Nanobody side chains at a helical site on dihydroneopterin aldolase

A surface that mixes greasy side chains with charged ones poses a double problem: a binder must cover the nonpolar patches without leaving charges stranded away from water. The site here, formed by helices and loops of dihydroneopterin aldolase from Haloferula, is such a surface, and the binder is a nanobody. Every structure and outcome below is computed, from a prediction model's judgment of each variant's interface, and none is measured.

Target: MSAAWIHVRGLEVSTRIGVPDEERAQPQALKVDLDMKPAASFSEMADEVARTIDYHAVSLAVEKLAAAGERKLVETLADEIADLVLGEFGAVVVRVKIRKFILPQTEWVGVSVEKERS

Starting nanobody: QVKLEESGGGLVQAGGSLRLSCAASGSTDSIYAMGWFRQAPGKEREFVADIFLKVGLTYYADSVKGRFTIYRDNYKNTVYLQMNSLKPEDTAVYYCNAERRFSRSSYWGQGTQVTVSS

Predicted structure:
């Protein structure tokens, strides 16, 4: 497995999420970070676009996923994002971090998950 | 190039059902999402439903949840929109949309008219 990673940092998403009903009534902004490991090393890609992971398409897909419906747990959204990147975009490993800005005594709270393609 | 061909529109009474189809042809191998938007006269085009083709995740506008179902045909690069419990406010031109990896453009069909009479 190569040491290659493709990154998205600070992707803002708008989502209805949270355990209290009033928190889910309006969308809130979260920040998503992704680390995505492609199947090929960078040298194996040989400058061929089809061999890499399209971080622009991934970013648009994640925005769409987050905007749809509502969820109680940020853990749920993180797991869904990980499965999307693995299943739709062909990453062999994905790391997802989500920052939530709901507690005024903190800069943020959040979750992270790492998943591998089975 | 991707071509999208919609079918299945028509005139239906309120409470009735229609099924729209969208067939993709051409360079379809990198399509990762297909979906439907609609536009009523004098209104902006609005999102209706979307599906991620490999993972099968679906998303709906709040106004159609529970009444509309998007699904795909595994063999034909075809998606369907089953529209049940139709209302006059569902009257619009429905456009199929597709997103490809490594494309800067979204792809759109020609539109199919749905008219729901009271």

Numbering runs sequentially along each chain, with no antibody scheme. Residues are the nanobody's unless marked as the target's. Each round alters the baseline, the best design so far.

Round 1 makes R100A and R101L in CDR3. R100 has no stable contact, and R101 rests on target F89. Would dropping this variant mean missing a better binder?

Result: Yes, it is predicted to bind better and becomes the baseline. A100 makes no lasting contact, while L101 keeps target F89 and adds target D54. Leucine may suit the aromatic ring better than a charged arginine, though either change could be responsible.

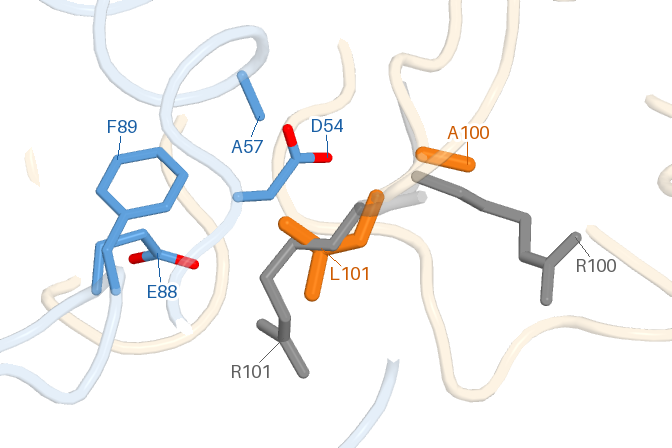
R101L and R100A near target D54 and F89, with old side chains gray, new ones orange and target residues blue. Here and below, any dashes link polar atoms that lie close in one sampled model; the text goes by what most predictions agree on, which may be fewer bonds.

Round 2 makes D29S and A33E in CDR1 and S106D in CDR3. A33 grazes target K64, and the other two have no regular partner. Does affinity rise?

Result: No, predicted affinity falls, and the baseline stays. E33 lies against target K64 and forms a salt bridge, while S29 and D106 remain unengaged. These contacts do not explain the decline.

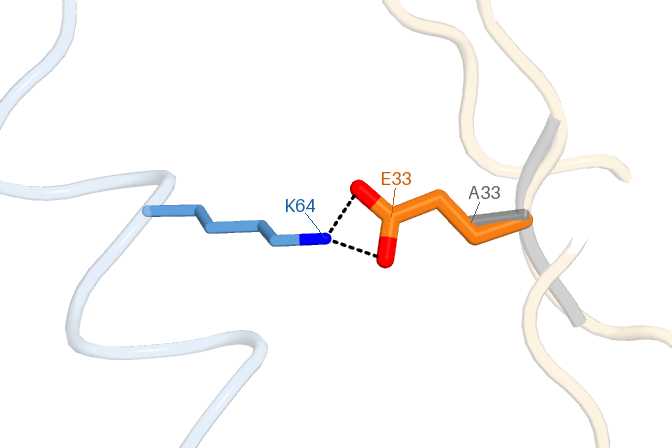
A33E beside target K64.

Round 3 makes F52H, L53N and K54V in CDR2. F52 sits against target A61, L84 and E88. L53 brushes target E88, and K54 leans on it with a backbone hydrogen bond. Does this damage the interface?

Result: Yes, predicted binding suffers badly, and the model cannot place the variant reliably. Histidine is more polar than phenylalanine and may cover the alanine and leucine poorly, but its neighbors change too.

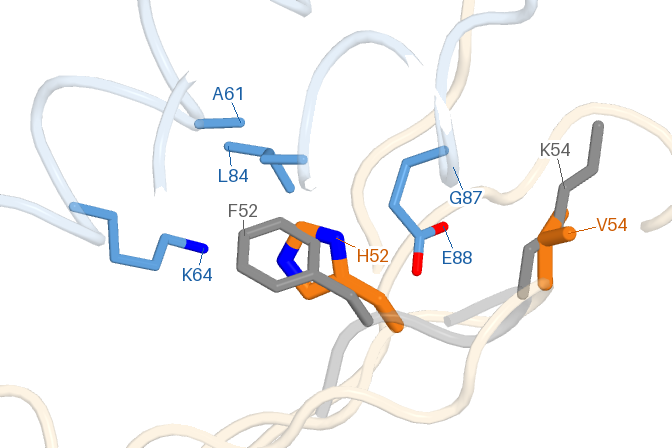
F52H and K54V with target A61, L84 and E88.

Round 4 makes F52P and L57Y in CDR2. F52 covers target A61, L84 and E88, while L57 only skims target L65. Would skipping this pair forfeit a stronger binder?

Result: No, it is predicted to bind far worse, with no trustworthy arrangement of the complex. Proline lacks the ring's reach and constrains the backbone, which may disrupt the loop. The larger Y57 could also contribute.

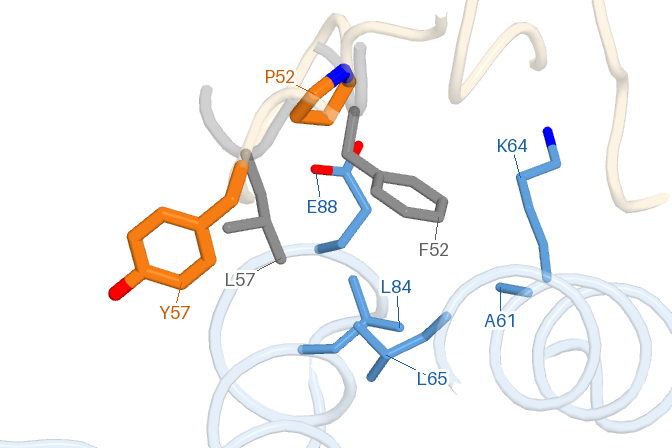
F52P and L57Y, overlaid on the earlier design's pose, near target A61, L65 and L84.

Round 5 makes K54R in CDR2 and F102L in CDR3. K54 holds target E88. F102 lies across target V49, T52 and D54, with a backbone hydrogen bond to the last. Is this a gain in affinity?

Result: No, computed affinity drops sharply, and the binding position becomes uncertain. Arginine preserves lysine's charge, so the likelier cause is losing the broad, flat ring at 102, although neither change is tested alone.

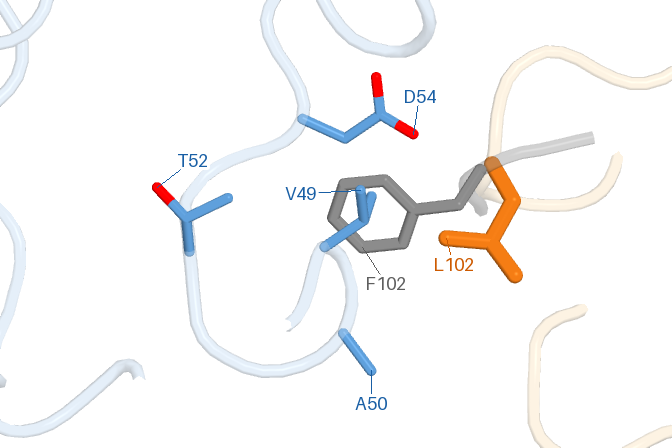
F102L with target V49, T52 and D54.

Round 6 makes F52S and K54N in CDR2, replacing the ring over target A61 and L84 and the lysine against target E88, which both residues touch. Is the interface harmed?

Result: Yes, severely in the prediction, which yields no dependable complex. A small, polar serine would probably leave the nonpolar patch uncovered, and asparagine gives up a positive charge beside a glutamate.

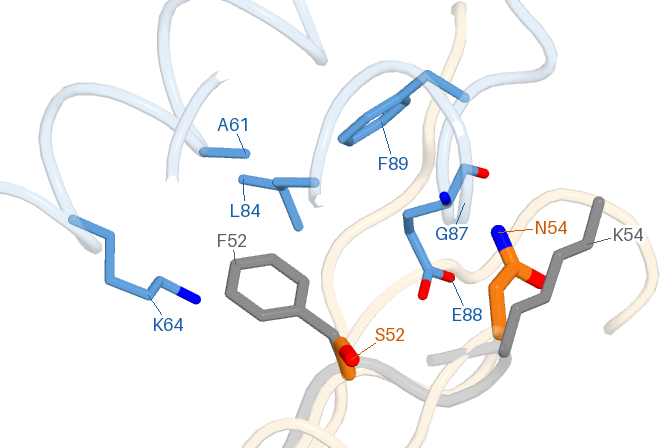
K54N and F52S, superimposed on the earlier design's pose, near target A61, L84 and E88.

Round 7 makes V55I in CDR2 and L101F in CDR3. V55 meets target G87 and E88, with a backbone hydrogen bond to the latter, and L101 touches target D54 and F89. Would leaving this out cost a better binder?

Result: No, modelled binding declines. I55 keeps target G87 and the hydrogen bond, but trades packing on target E88 for target L84. F101 retains only target F89, and L53 gains a backbone hydrogen bond to target E88. The extra bulk may fit less snugly at either position.

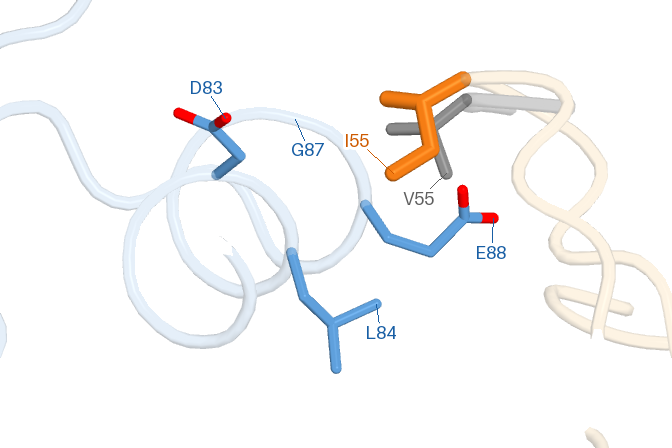
V55I with target L84, G87 and E88.

Round 8 makes A33E in CDR1 and E99K in CDR3. Both old residues lightly touch target K64. Do these substitutions raise affinity?

Result: Yes, predicted affinity improves, and this becomes the baseline. E33 forms a salt bridge with target K64, although K99 puts a like charge nearby. F52 gains target F89 and Y59 gains target K64, while framework D62 loses its salt bridge to target R16. The new charge pair plausibly helps, but it also appears in round 2, so its value may depend on the accompanying changes.

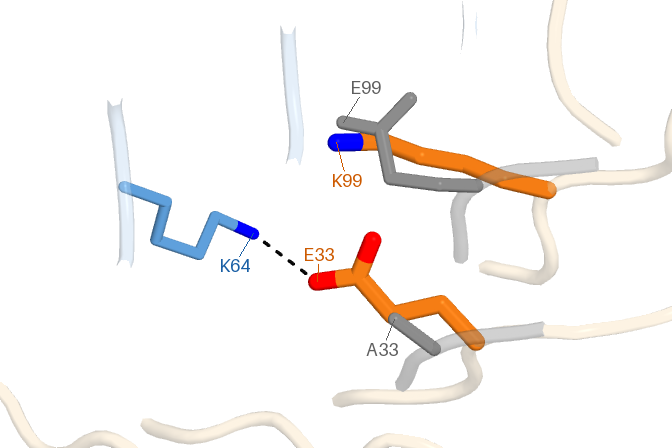
E99K and A33E around target K64.

Round 9 makes D50S, K54E and Y59S in CDR2. D50 forms a salt bridge with target K64, K54 holds target E88, and Y59 spans target K64, L65 and A68. Does the interface suffer?

Result: Yes, predicted binding is much weaker, and the baseline stands. S50 offers target K64 just a hydrogen bond, and S59 loses target L65 and A68. E54 keeps the old contacts but sets an acid beside target E88. E33 now packs against target K64, and F52 leaves target F89. Poorer charge pairing and less nonpolar cover probably add up.

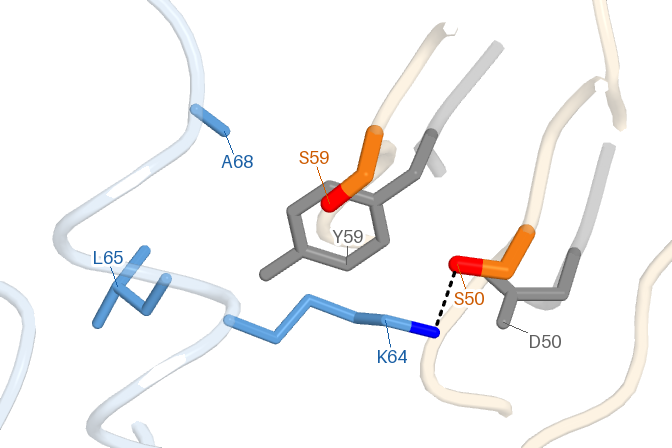
Y59S and D50S with target K64, L65 and A68.

Round 10 makes Y59F in CDR2 and S103E in CDR3. Y59 lies along target K64, L65 and A68, while S103 has no consistent contact. Would discarding this pair mean overlooking a better binder?

Result: Yes, it is expected to bind better and becomes the baseline. F59 keeps all three partners, E103 finds none, and F52 loses target F89. This largely nonpolar stretch seems not to need tyrosine's hydroxyl, but the contacts cannot say which change helps.

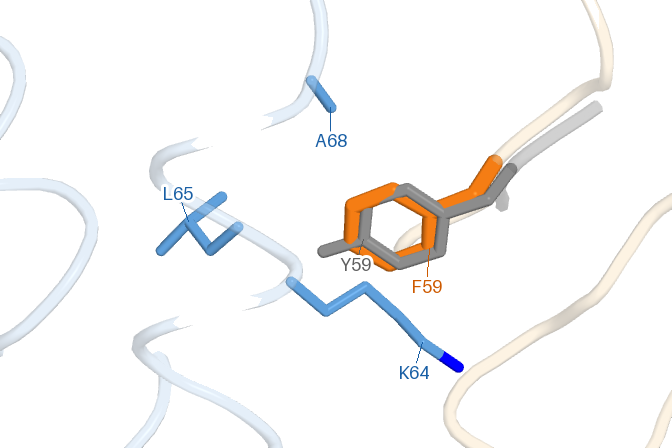
Y59F against target K64, L65 and A68.

Round 11 makes K54R, V55I and F59Y in CDR2. K54 and V55 engage target E88, V55 also meets target G87, and F59 covers target K64, L65 and A68. Is affinity gained?

Result: No, predicted affinity is reduced, so the baseline holds. All those contacts survive. I55 adds target L84, F102 adds target I53, and R104 settles against target H56. More contacts evidently need not mean a better fit. Isoleucine at 55 or the restored hydroxyl may be the cost, in line with rounds 7 and 10.

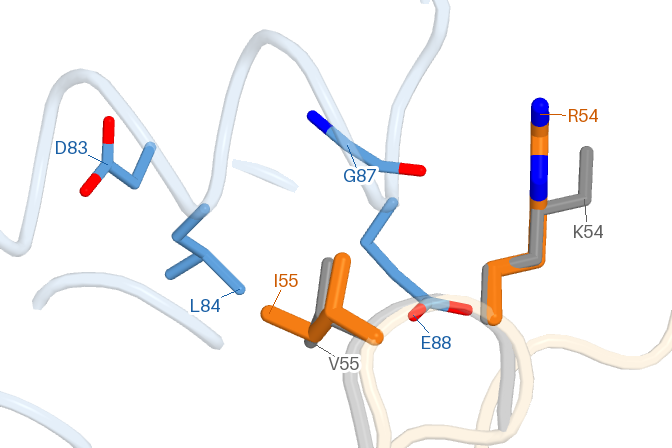
V55I and K54R with target L84, G87 and E88.

Round 12 makes E33W in CDR1 and V55R in CDR2. E33 pairs with target K64, and V55 nestles against target G87 and E88. Is this damaging to the interface?

Result: Yes, the predicted loss is large, and no convincing docking emerges. Tryptophan cannot make the salt bridge, and a long arginine may not fit where valine approaches the target helix so closely.

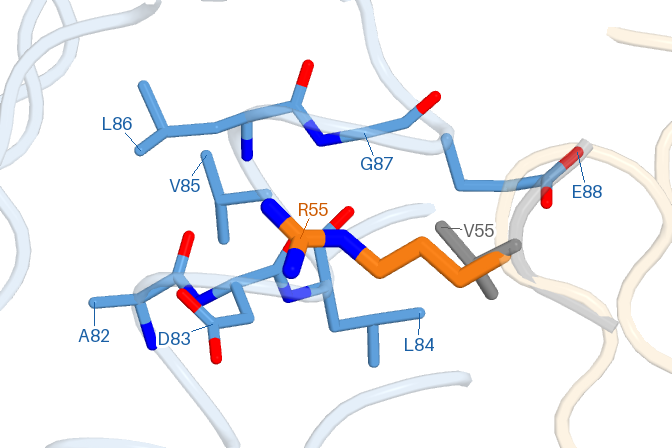
V55R, laid over the earlier design's pose, near target L84, G87 and E88.

Round 13 makes L53D and F59L in CDR2 and K99G in CDR3. L53 brushes target E88, F59 covers target K64, L65 and A68, and K99 sits near the like charge of target K64. Would passing over this variant lose a better binder?

Result: Yes, modelled binding improves, giving a new baseline. L59 keeps all three partners, G99 has none, and D53 makes a backbone hydrogen bond to target E88 despite their matching charges. D50 packs against target K64, D62 regains target R16, and F102 gains target I53, while Y32 loses target E88. Relieving repulsion at target K64 is a plausible contributor, though no change is isolated.

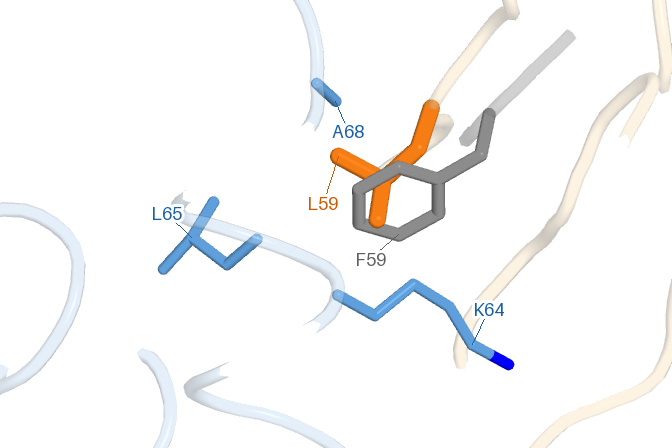
F59L against target K64, L65 and A68.

Round 14 makes F52D in CDR2 and R104N in CDR3. F52 rests on target A61, L84 and E88, and R104 grazes target H56. Does this pair increase affinity?

Result: No, predicted affinity falls steeply, and the nanobody's placement is unreliable. Aspartate would bring a charge onto a nonpolar patch beside a glutamate, which probably matters more than the light contact at 104.

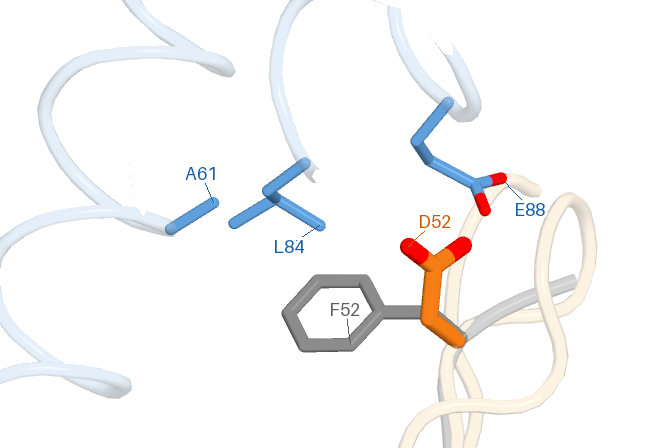
F52D, overlaid on the earlier design's pose, near target A61, L84 and E88.

Round 15 makes Y32W in CDR1 and R104Q in CDR3. Y32 touches target A57 and F89, and R104 skims target H56. Is the interface weakened?

Result: Yes, predicted binding suffers, and the baseline is kept. W32 adds target L60 and A61, and Q104 still skims target H56. L101 picks up target D54, while D50 stops packing against target K64. The larger ring may shift its neighbors, but the contacts give no clear explanation.

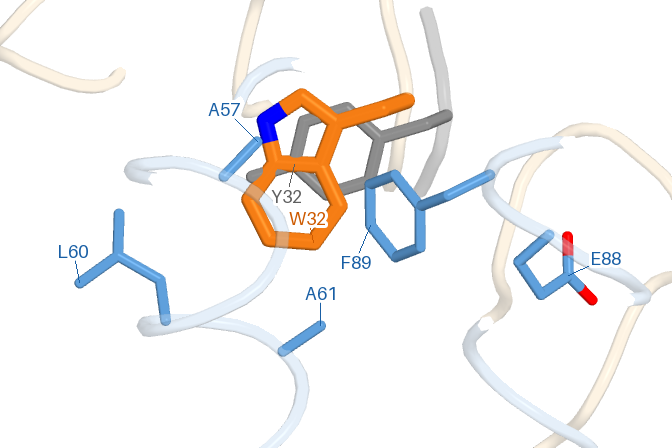
Y32W with target A57, L60, A61 and F89.

Round 16 makes Y32L in CDR1 and F102W in CDR3. Y32 meets target A57 and F89. F102 covers target V49, T52, I53 and D54, with a backbone hydrogen bond to the last. Would setting this aside mean missing a better binder?

Result: No, it is predicted to bind far worse. L32 loses target A57, and W102 loses target T52 and I53 while keeping the hydrogen bond. CDR2 also shifts: backbone bonding to target E88 passes from D53 to G56 and L57, L57 meets target L84, and L59 loses target A68. Both replacements may be the wrong shape for their patches.

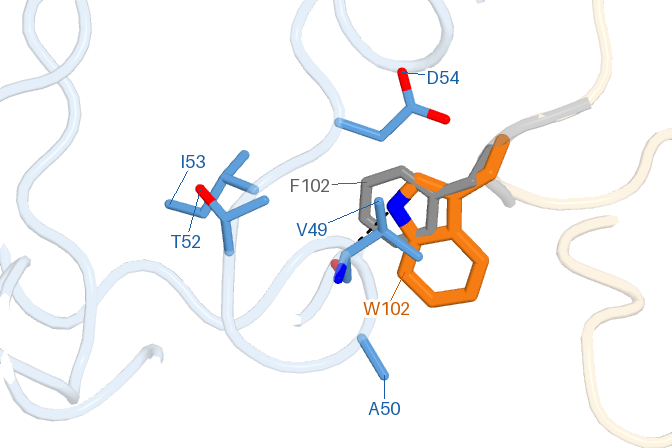
F102W with target V49, T52, I53 and D54.

The best design overall is the round 13 baseline, carrying A33E, L53D, Y59L, E99G, R100A, R101L and S103E. Its interface is modelled with confidence, and it is predicted to bind far better than the start.

Final nanobody: QVKLEESGGGLVQAGGSLRLSCAASGSTDSIYEMGWFRQAPGKEREFVADIFDKVGLTLYADSVKGRFTIYRDNYKNTVYLQMNSLKPEDTAVYYCNAGALFERSSYWGQGTQVTVSS

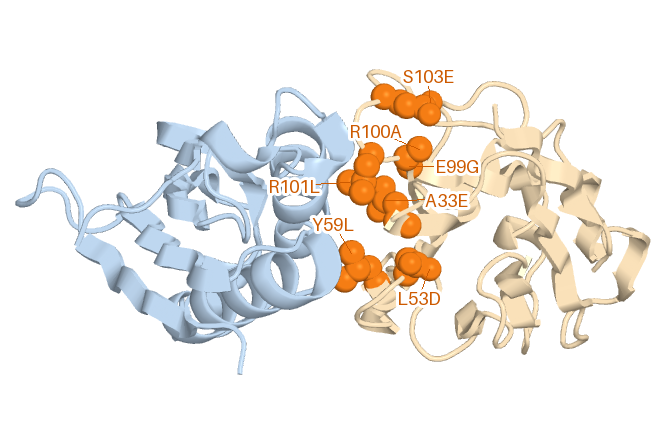
The whole final complex, with the target pale blue, the nanobody pale orange and side chains that differ from the start as orange spheres.

Although changes always come in groups, the predictions favor a consistent pattern. They favor phenylalanine at 52, over target A61 and L84, and at 102, over target V49, T52 and I53. Every variant replacing either ring fares far worse. Around target F89 they favor tyrosine at 32 and leucine at 101, and along target L65 and A68, a nonpolar residue at 59, either leucine or phenylalanine.

The favored polar contacts are the acids E33 and D50 around target K64, and backbone hydrogen bonds from positions 53 to 55 to target E88, with lysine at 54 and a compact valine at 55. The predictions argue against polar residues or proline at 52, serine at 59, and extra bulk at 32, 55 or 102, even where a larger side chain touches more of the target.